# A nanobody against the aromatic and charged surface of a LytTR protein

A surface that mixes aromatic rings, charged side chains and exposed backbone asks two things of a binder: cover the rings, and replace the water stripped from polar groups with hydrogen bonds. This site, on a LytTR family DNA-binding domain-containing protein from Bacilli, posed that problem. All structures were computed, and outcomes reflect predicted interface scores rather than measured affinities.

Target: MQDEIINNLKYCYDSIIKQKKYAKSLFKFSVNSTTYFIDINDILFIESSHIPHLLTLATVDSKYNFYGKISDIDKDYENLYKISRSCLVNPQNIKKIEFNKREIYLKENFVKKFSLSKSKFLKAYQP

Starting nanobody: QVQLQESGGGLVQAGGSLRLSCAASGNTSSTYIMGWYRQAPGKEREFVAAISRGGNTNYADSVKGRFTISRDNAKNTVYLQMNSLKPEDTAVYYCASKLETYWGQGTQVTVSS

Computed backbone of the complex, before any changes:
């Protein structure tokens, strides 16, 4: 009886914490007059394109293009990590890291290169 | 953003020990991996050790067996226990997070003969 009450309170607390994390985990960008709000948990990577200042954002099911700077996003979004000058990843979506080739394997079979300078820090990575 | 504050530096005799602390305040998403770097006068900043939230570590070869990195996730604080100190360990020690995006101001460690 008391154990059931305690478990129900833990469930409510966990639900509230998840809602707060979700609200703080939205990535915002605009294309023309449209503003997008993307769940950062769904973001695999944001990277530079061939067009100056035009970035590509990939989710598990969609891609978006918008203008921005990798360095600004790195500082504005605490859960998107700059792995190179041209690429941010969400560390929650890393499947494995291959250090000899400097490759990060993400969900949906994406592979992104990281800068050599990040290797020693990344060797401490653990989900 | 996150702010990183180092402490625990000082003067110590060779063979002695010091324990550095790095307290992080702010968003815990940027402290997923935290690390220590050091810079001696006239030299480039070099990696010392890093630790993830889950406890996995990496050490520079020059400090393995002498230095131990640890963390208290409840306090959002990382520690560097430095044993068997050598004059070559003399440097400013910096705390870093978010793959070197954020840095502390550094704490001086001086190891005398």
């Amino acid at each position: 009886m008391q154990d059931e009450i305690i478990n129900n309170l833990k469930y409510c607390y966990d639900s509230i914490i998840k809602q707060k994390k979700y609200a703080k985990s939205l990535f915002k960008f605009s294309v023309n007059s449209t503003t997008y709000f993307i769940d950062i948990n769904d973001i695999l990577f944001i990277e530079s394109s061939h067009i100056p200042h035009l970035l590509t954002l990939a989710t598990v099911d969609s891609k978006y293009n918008f203008y921005g700077k990798i360095s600004d996003i790195d500082k504005d979004y605490e859960n998107l990590y700059k792995i190179s000058r041209s690429c941010l990843v969400n560390p929650q979506n890393i499947k494995k890291i291959e250090f000899n080739k400097r490759e990060i394997y993400l969900k949906e079979n994406f592979v992104k290169k990281f800068s050599l300078s990040k290797s020693k820090f990344l060797k401490a990575y653990q989900p | 953003q996150v702010q990183l504050q180092e402490s625990g530096g000082g003067l110590v005799q060779a063979g002695g020990s010091l324990r550095l602390s790095c307290a992080a305040s702010g968003n815990t998403s940027s402290t997923y991996i935290m690390g220590w770097y050091r810079q001696a006068p006239g030299k480039e900043r070099e990696f010392v050790a890093a630790i993830s939230r889950g406890g996995n570590t990496n050490y520079a070869d020059s400090v393995k067996g002498r230095f131990t990195i640890s963390r208290d996730n409840a306090k959002n604080t990382v520690y560097l226990q430095m044993n068997s100190l050598k004059p070559e360990d003399t440097a400013v020690y910096y705390c870093a997070s978010k793959l070197e995006t954020y840095w502390g101001q550094g704490t001086q460690v001086t190891v005398s003969s």

Numbering is sequential along each chain, without antibody conventions. Each step applied swaps to the template, the best nanobody so far, which stayed in place unless outscored.

## The loops around target Y81 and F121

Step 1, T31V/N56S/S97H/K98F, scored far below the template and gave no reliable pose. In CDR3, K98 had formed a salt bridge with target D74 and hydrogen-bonded to the backbone of target D74, Y77 and L80. Phenylalanine can do neither, a plausible cause, although the other swaps may have contributed.

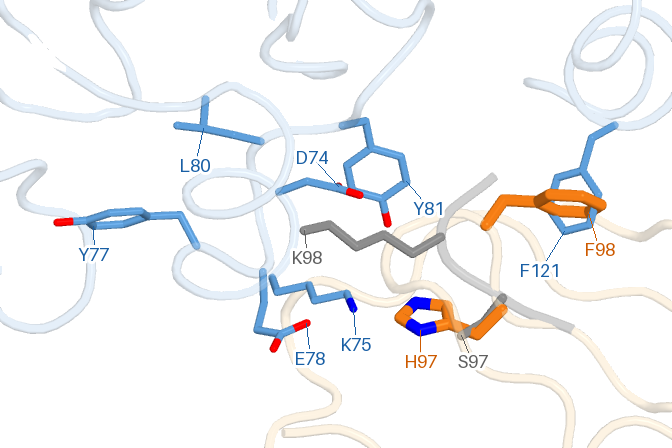
K98F/S97H laid onto the earlier pose near target D74, Y77, L80 and F121, with old side chains gray, new ones orange and target residues blue. The close-ups each come from a single predicted structure, whose polar contacts are dashed; the discussion ignores those that don't recur across predictions.

Step 2 made S30H/I33W in CDR1 and also scored far below. S30 had only grazed the target, while I33 had rested on target F121 and Y125. Without a dependable pose, neither enlargement could be singled out.

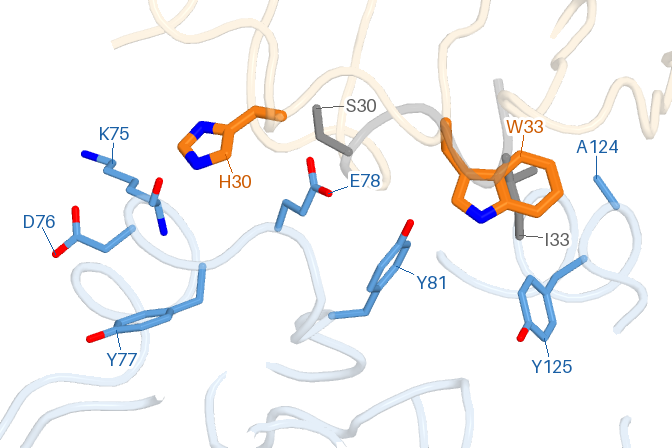
I33W/S30H near target E78, Y81 and Y125.

With Y32F/A50L, step 3 fell far below the template, its placement uncertain. Y32, which had lain against target Y81, P91, Y125 and P127, lost only its hydroxyl. Leucine at CDR2 position 50 may have crowded target F121 and A124.

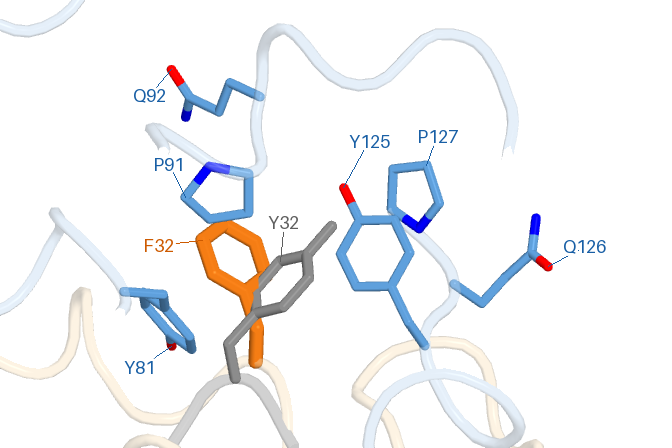
Y32F near target Y81, P91 and Y125.

Y32Q/I33Y/S52F/A96Q, in step 4, likewise scored far below. It altered both CDR1 residues that had covered target Y125 and removed the hydroxyl through which S52, in CDR2, had bonded to the target A124 backbone. No trustworthy complex emerged to separate these effects.

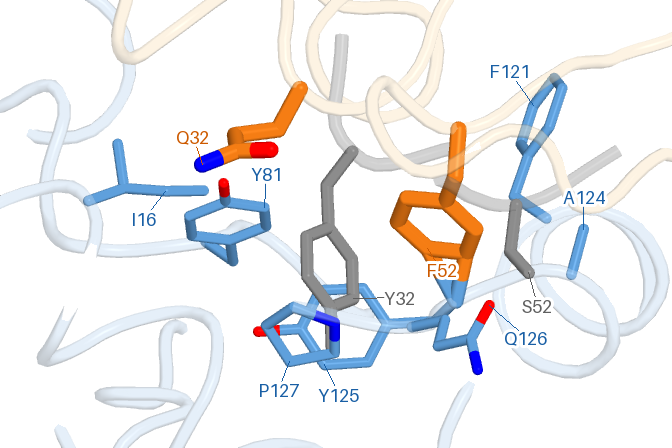
Y32Q/S52F near target Y81, A124 and Y125.

## The target's C-terminal backbone and acidic patch

In step 5, T31N/N56I scored far below the template. Position 31 still only brushed target Y81. In CDR2, I56 touched target A124 and Q126 but lacked the asparagine's backbone-directed hydrogen bonds, and binder S29 lost its hold on target E78, N79 and Y81. New packing on target F121 apparently did not compensate.

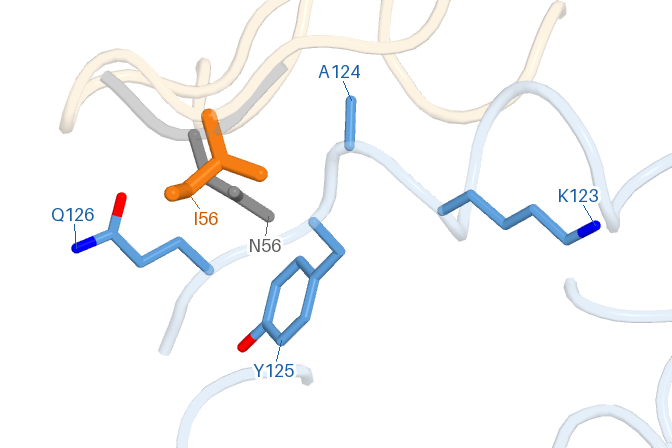
N56I beside target K123, A124, Y125 and Q126.

Step 6 introduced S29Y/I33W and scored below the template. Y29 kept the serine's contacts, while W33 spread onto target Y81, P91, L122 and A124 and bonded to the target F121 backbone. Binder L99 lost target L122, however, suggesting that the large ring competed with a neighbor.

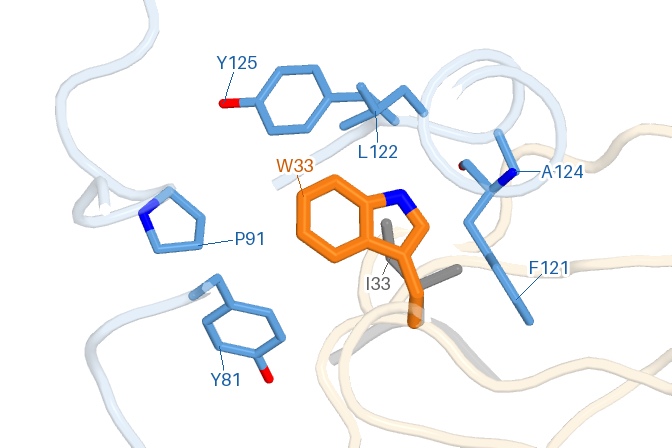
I33W among target Y81, P91, F121, L122 and Y125.

The S29V/T101I variant of step 7 landed far below, with no credible pose. Both swaps replaced hydroxyl-bearing residues with hydrocarbon near acidic groups: S29 had touched target E78, and T101, in CDR3, had hydrogen-bonded to target D74. That mismatch may have mattered.

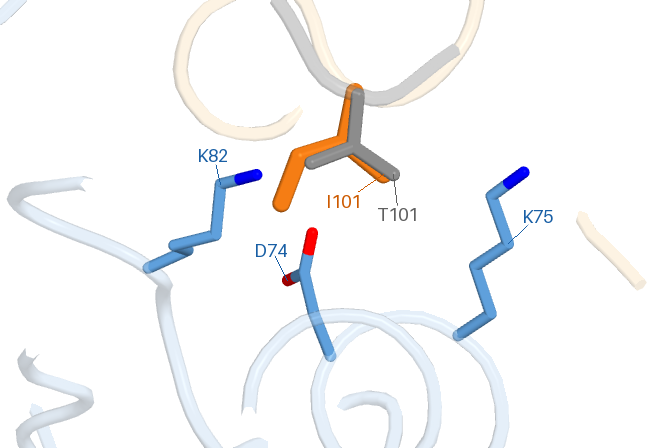
T101I laid onto the earlier pose near target D74 and K75.

Step 8, I33G/S97R, scored far below and could not be placed reliably. Glycine removed the side chain covering target F121 and Y125, while arginine put bulk and charge where S97 had grazed that same phenylalanine. Either could have been costly.

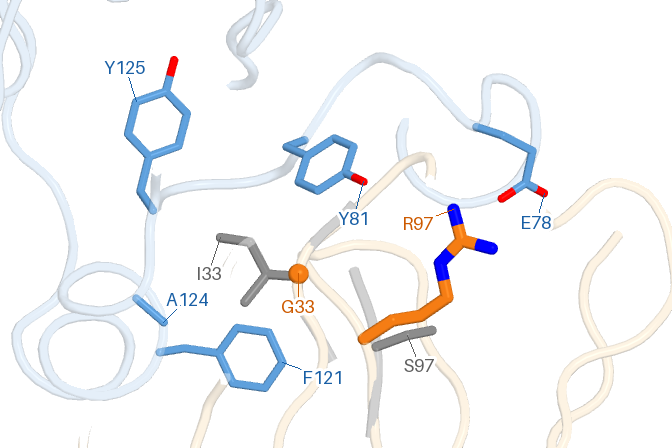
I33G/S97R laid onto the earlier pose near target Y81, F121 and Y125.

S52R/Y102W left step 9 far below the template. R52 traded the serine's backbone bond at target A124 for one at Y125, and binder N56 shifted its bonds toward the target's terminus. At the end of CDR3, W102 touched target K75 but gave up the tyrosine's hydrogen bond to target E78. The new arrangement appeared to be a poor exchange.

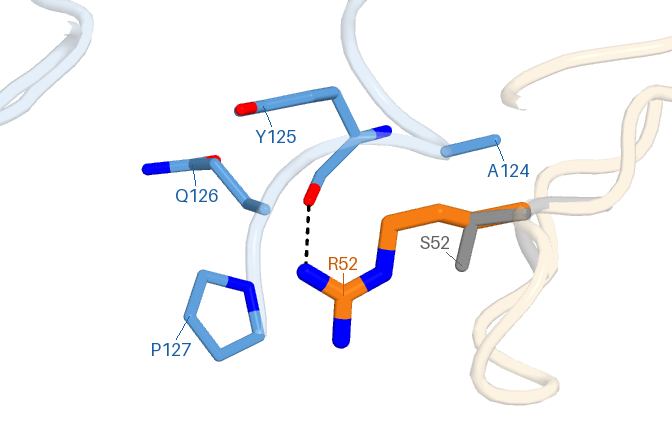
S52R beside target A124, Y125 and P127.

## CDR3 and its neighbors

Step 10 applied L99G/T101S and scored far below, without a convincing pose. L99 had nestled among target Y81, K118, F121 and L122. Since serine retained a hydroxyl for target D74, removing the leucine seemed the likelier cause.

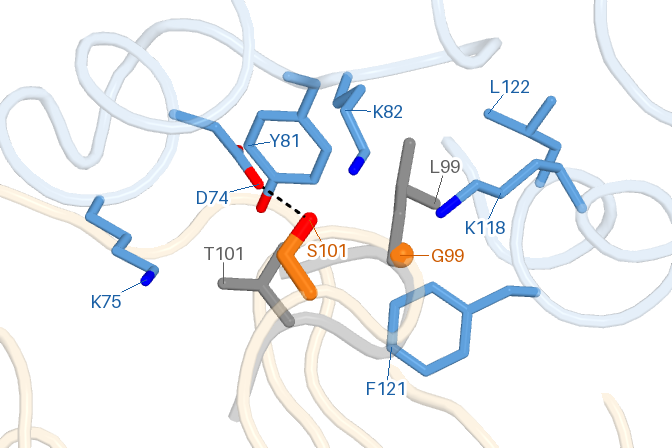
L99G/T101S near target D74, Y81, F121 and L122.

Y32H/S52G/N56E/E100Q scored about level with the template in step 11 and was not kept. H32 touched less of the target but gained a backbone bond to target Y81, and G52 bonded to target A124 through its own backbone. E56 lost the asparagine's hydrogen bonds, and Q100 exchanged a salt bridge with target K118 for a bond to the target S117 backbone. Gains and losses may have canceled.

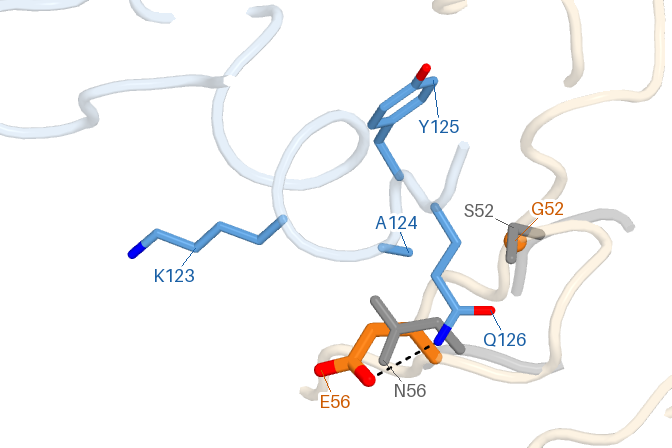
N56E/S52G beside target K123, A124 and Y125.

Step 12, Y32L/E100G, scored above the template and replaced it. L32 kept nonpolar contact with target P91 and Y125 and gained a backbone bond to target Y81. G100 surrendered the salt bridge to target K118, which was evidently dispensable here. A better-seated CDR1 or a more flexible CDR3 could explain the gain.

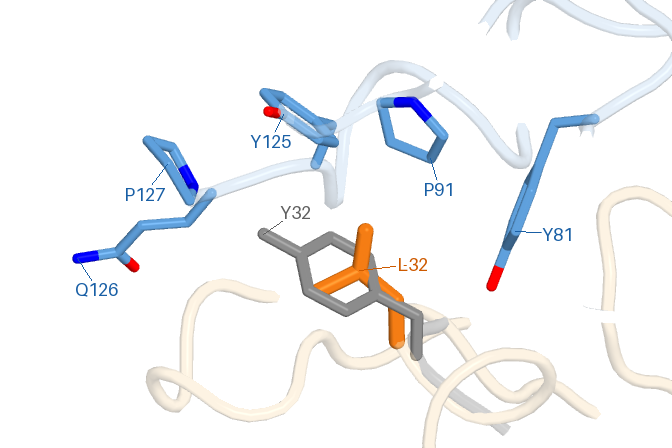
Y32L against target Y81, P91 and Y125.

In step 13, M34P/L99V dropped far below the new template and yielded no reliable complex. The shorter valine may not have reached into the target's F121 and L122 patch. Proline could also have distorted the end of CDR1, where M34 had scarcely met the target.

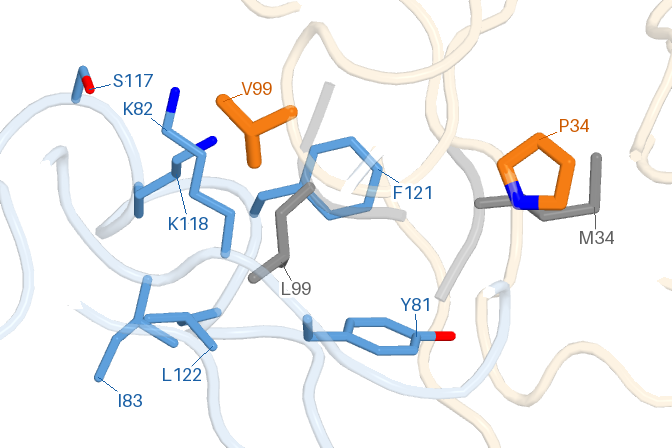
L99V/M34P laid onto the earlier pose near target Y81, F121 and L122.

A96V/T101Y, both in CDR3, scored above the template in step 14 and were carried forward. V96 offered more hydrocarbon to target F121, which the alanine already touched. Y101 stayed against target D74 and K75 without the threonine's hydrogen bond. Elsewhere, binder L32 gained packing on target Y81, and binder Y102 regained its bond to target E78. Neither swap was tested alone.

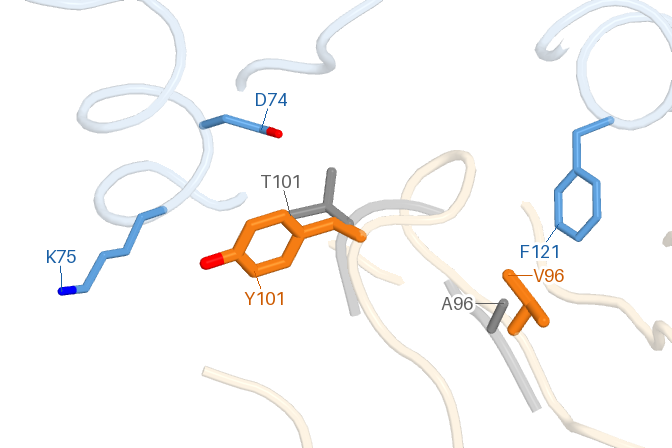
T101Y/A96V near target D74, K75 and F121.

## The face over target F121 to Q126

Step 15 combined I33L/S52M/S97V/Y101T, scored above the template and succeeded it. L33 added target A124 to its contacts with F121 and Y125. M52 lay along target Y125 and Q126 without the serine's hydrogen bond, V97 lightly touched target F121, and T101 restored the bond to target D74. Better nonpolar fit plausibly helped, but the credit belonged to the group.

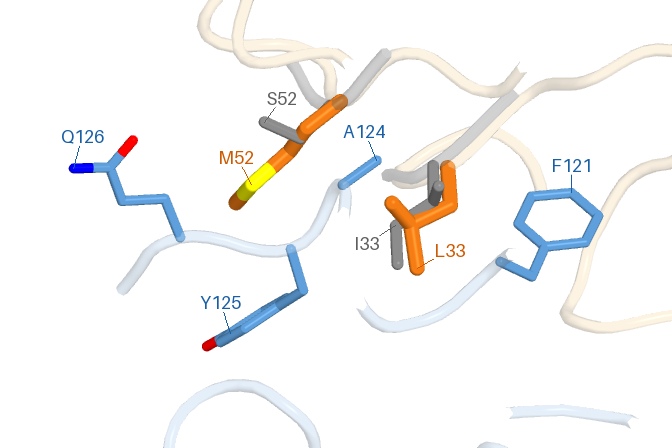
I33L/S52M against target F121, A124, Y125 and Q126.

For V96A/L99G, step 16 returned a score far below the template and no dependable pose. Both swaps withdrew hydrocarbon from target F121. Earlier designs had held a pose with A96, so suspicion again fell mainly on the missing leucine.

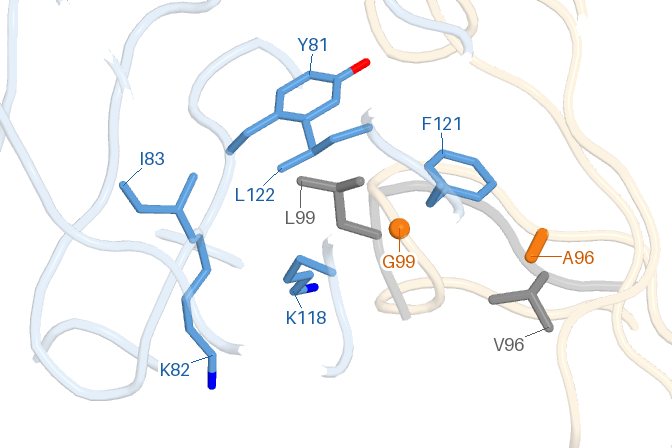
L99G/V96A near target Y81, F121 and L122.

Step 17, S29R/L33I/M52K/V96A, scored far below the template. R29 preserved the serine's contacts but formed no salt bridge with target E78. I33 lost target A124, A96 receded from target F121, and K52 bonded to the target Y125 backbone but left Q126. Thinner packing was a likely contributor.

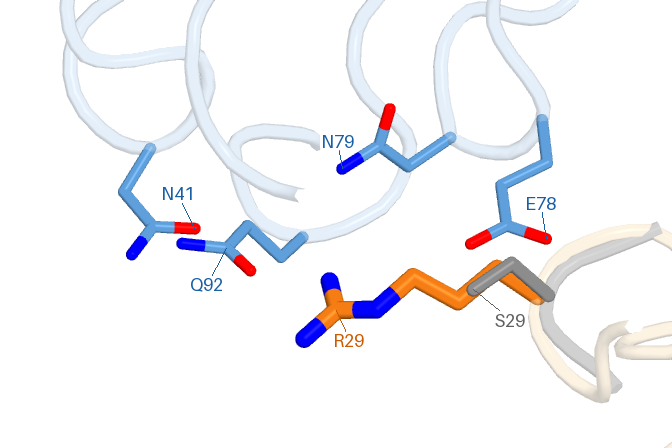
S29R near target E78 and N79.

S30D/L33I put step 18 below the template. D30 kept the backbone bond to target Y81 but brought a negative charge against target E78, with which binder K98 lost contact. I33 again missed target A124. Repulsion, looser packing or both may have been responsible.

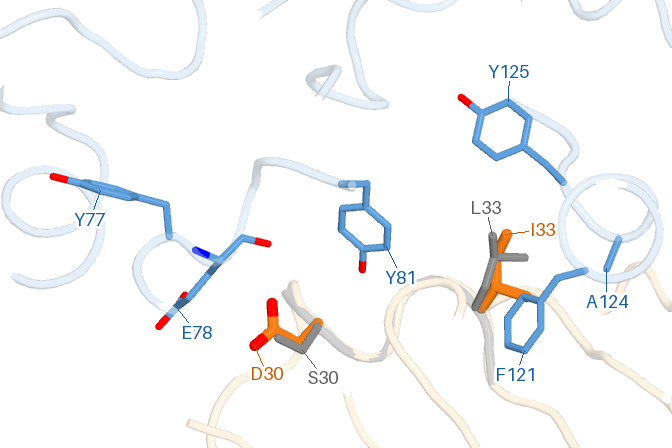
L33I/S30D near target E78, Y81, F121 and A124.

## The assembled interface

The step 15 design was the best overall and scored far above the start, with a confidently predicted interface. It carried Y32L/I33L/S52M/A96V/S97V/E100G, with position 101 back at threonine.

Final nanobody: QVQLQESGGGLVQAGGSLRLSCAASGNTSSTLLMGWYRQAPGKEREFVAAIMRGGNTNYADSVKGRFTISRDNAKNTVYLQMNSLKPEDTAVYYCVVKLGTYWGQGTQVTVSS

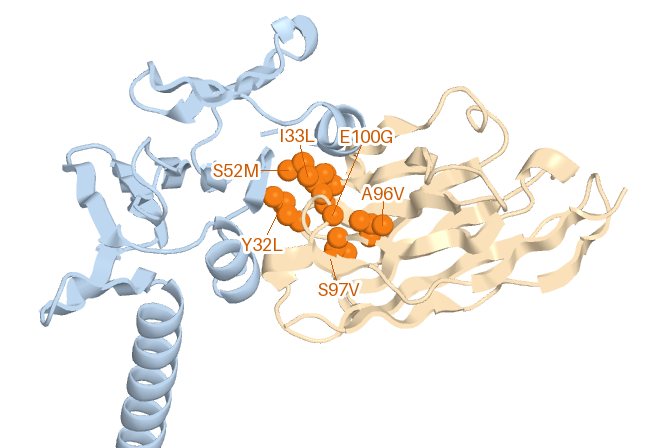
The final complex, with the target pale blue, the binder pale orange and side chains that differ from the start shown as orange spheres.

## What the target asks of a binder

The predictions favored medium-sized nonpolar side chains over the target's Y81, P91, F121, L122 and Y125: binder L32, L33, V96 and L99, with M52 alongside and framework Y37 on target F121. Because swaps always came in groups, these preferences are inferences.

On the polar side, they favored binder K98 for target D74 and the nearby backbone, and a small hydroxyl-bearing residue at 101, although tyrosine was tolerated. CDR1 positions 29, 30 and 32 held target Y81 through their backbone, while binder N56 and N58 supplied amides for the backbone of the target's C-terminal helix. A salt bridge from position 100 was unnecessary.

The predictions argued against shrinking binder L99, replacing K98 with a ring, or putting glycine or a large aromatic at 33. Positive charges at 52 and an acid at 30 also appeared only in lower-scoring designs. More contacts alone did not ensure better predicted binding.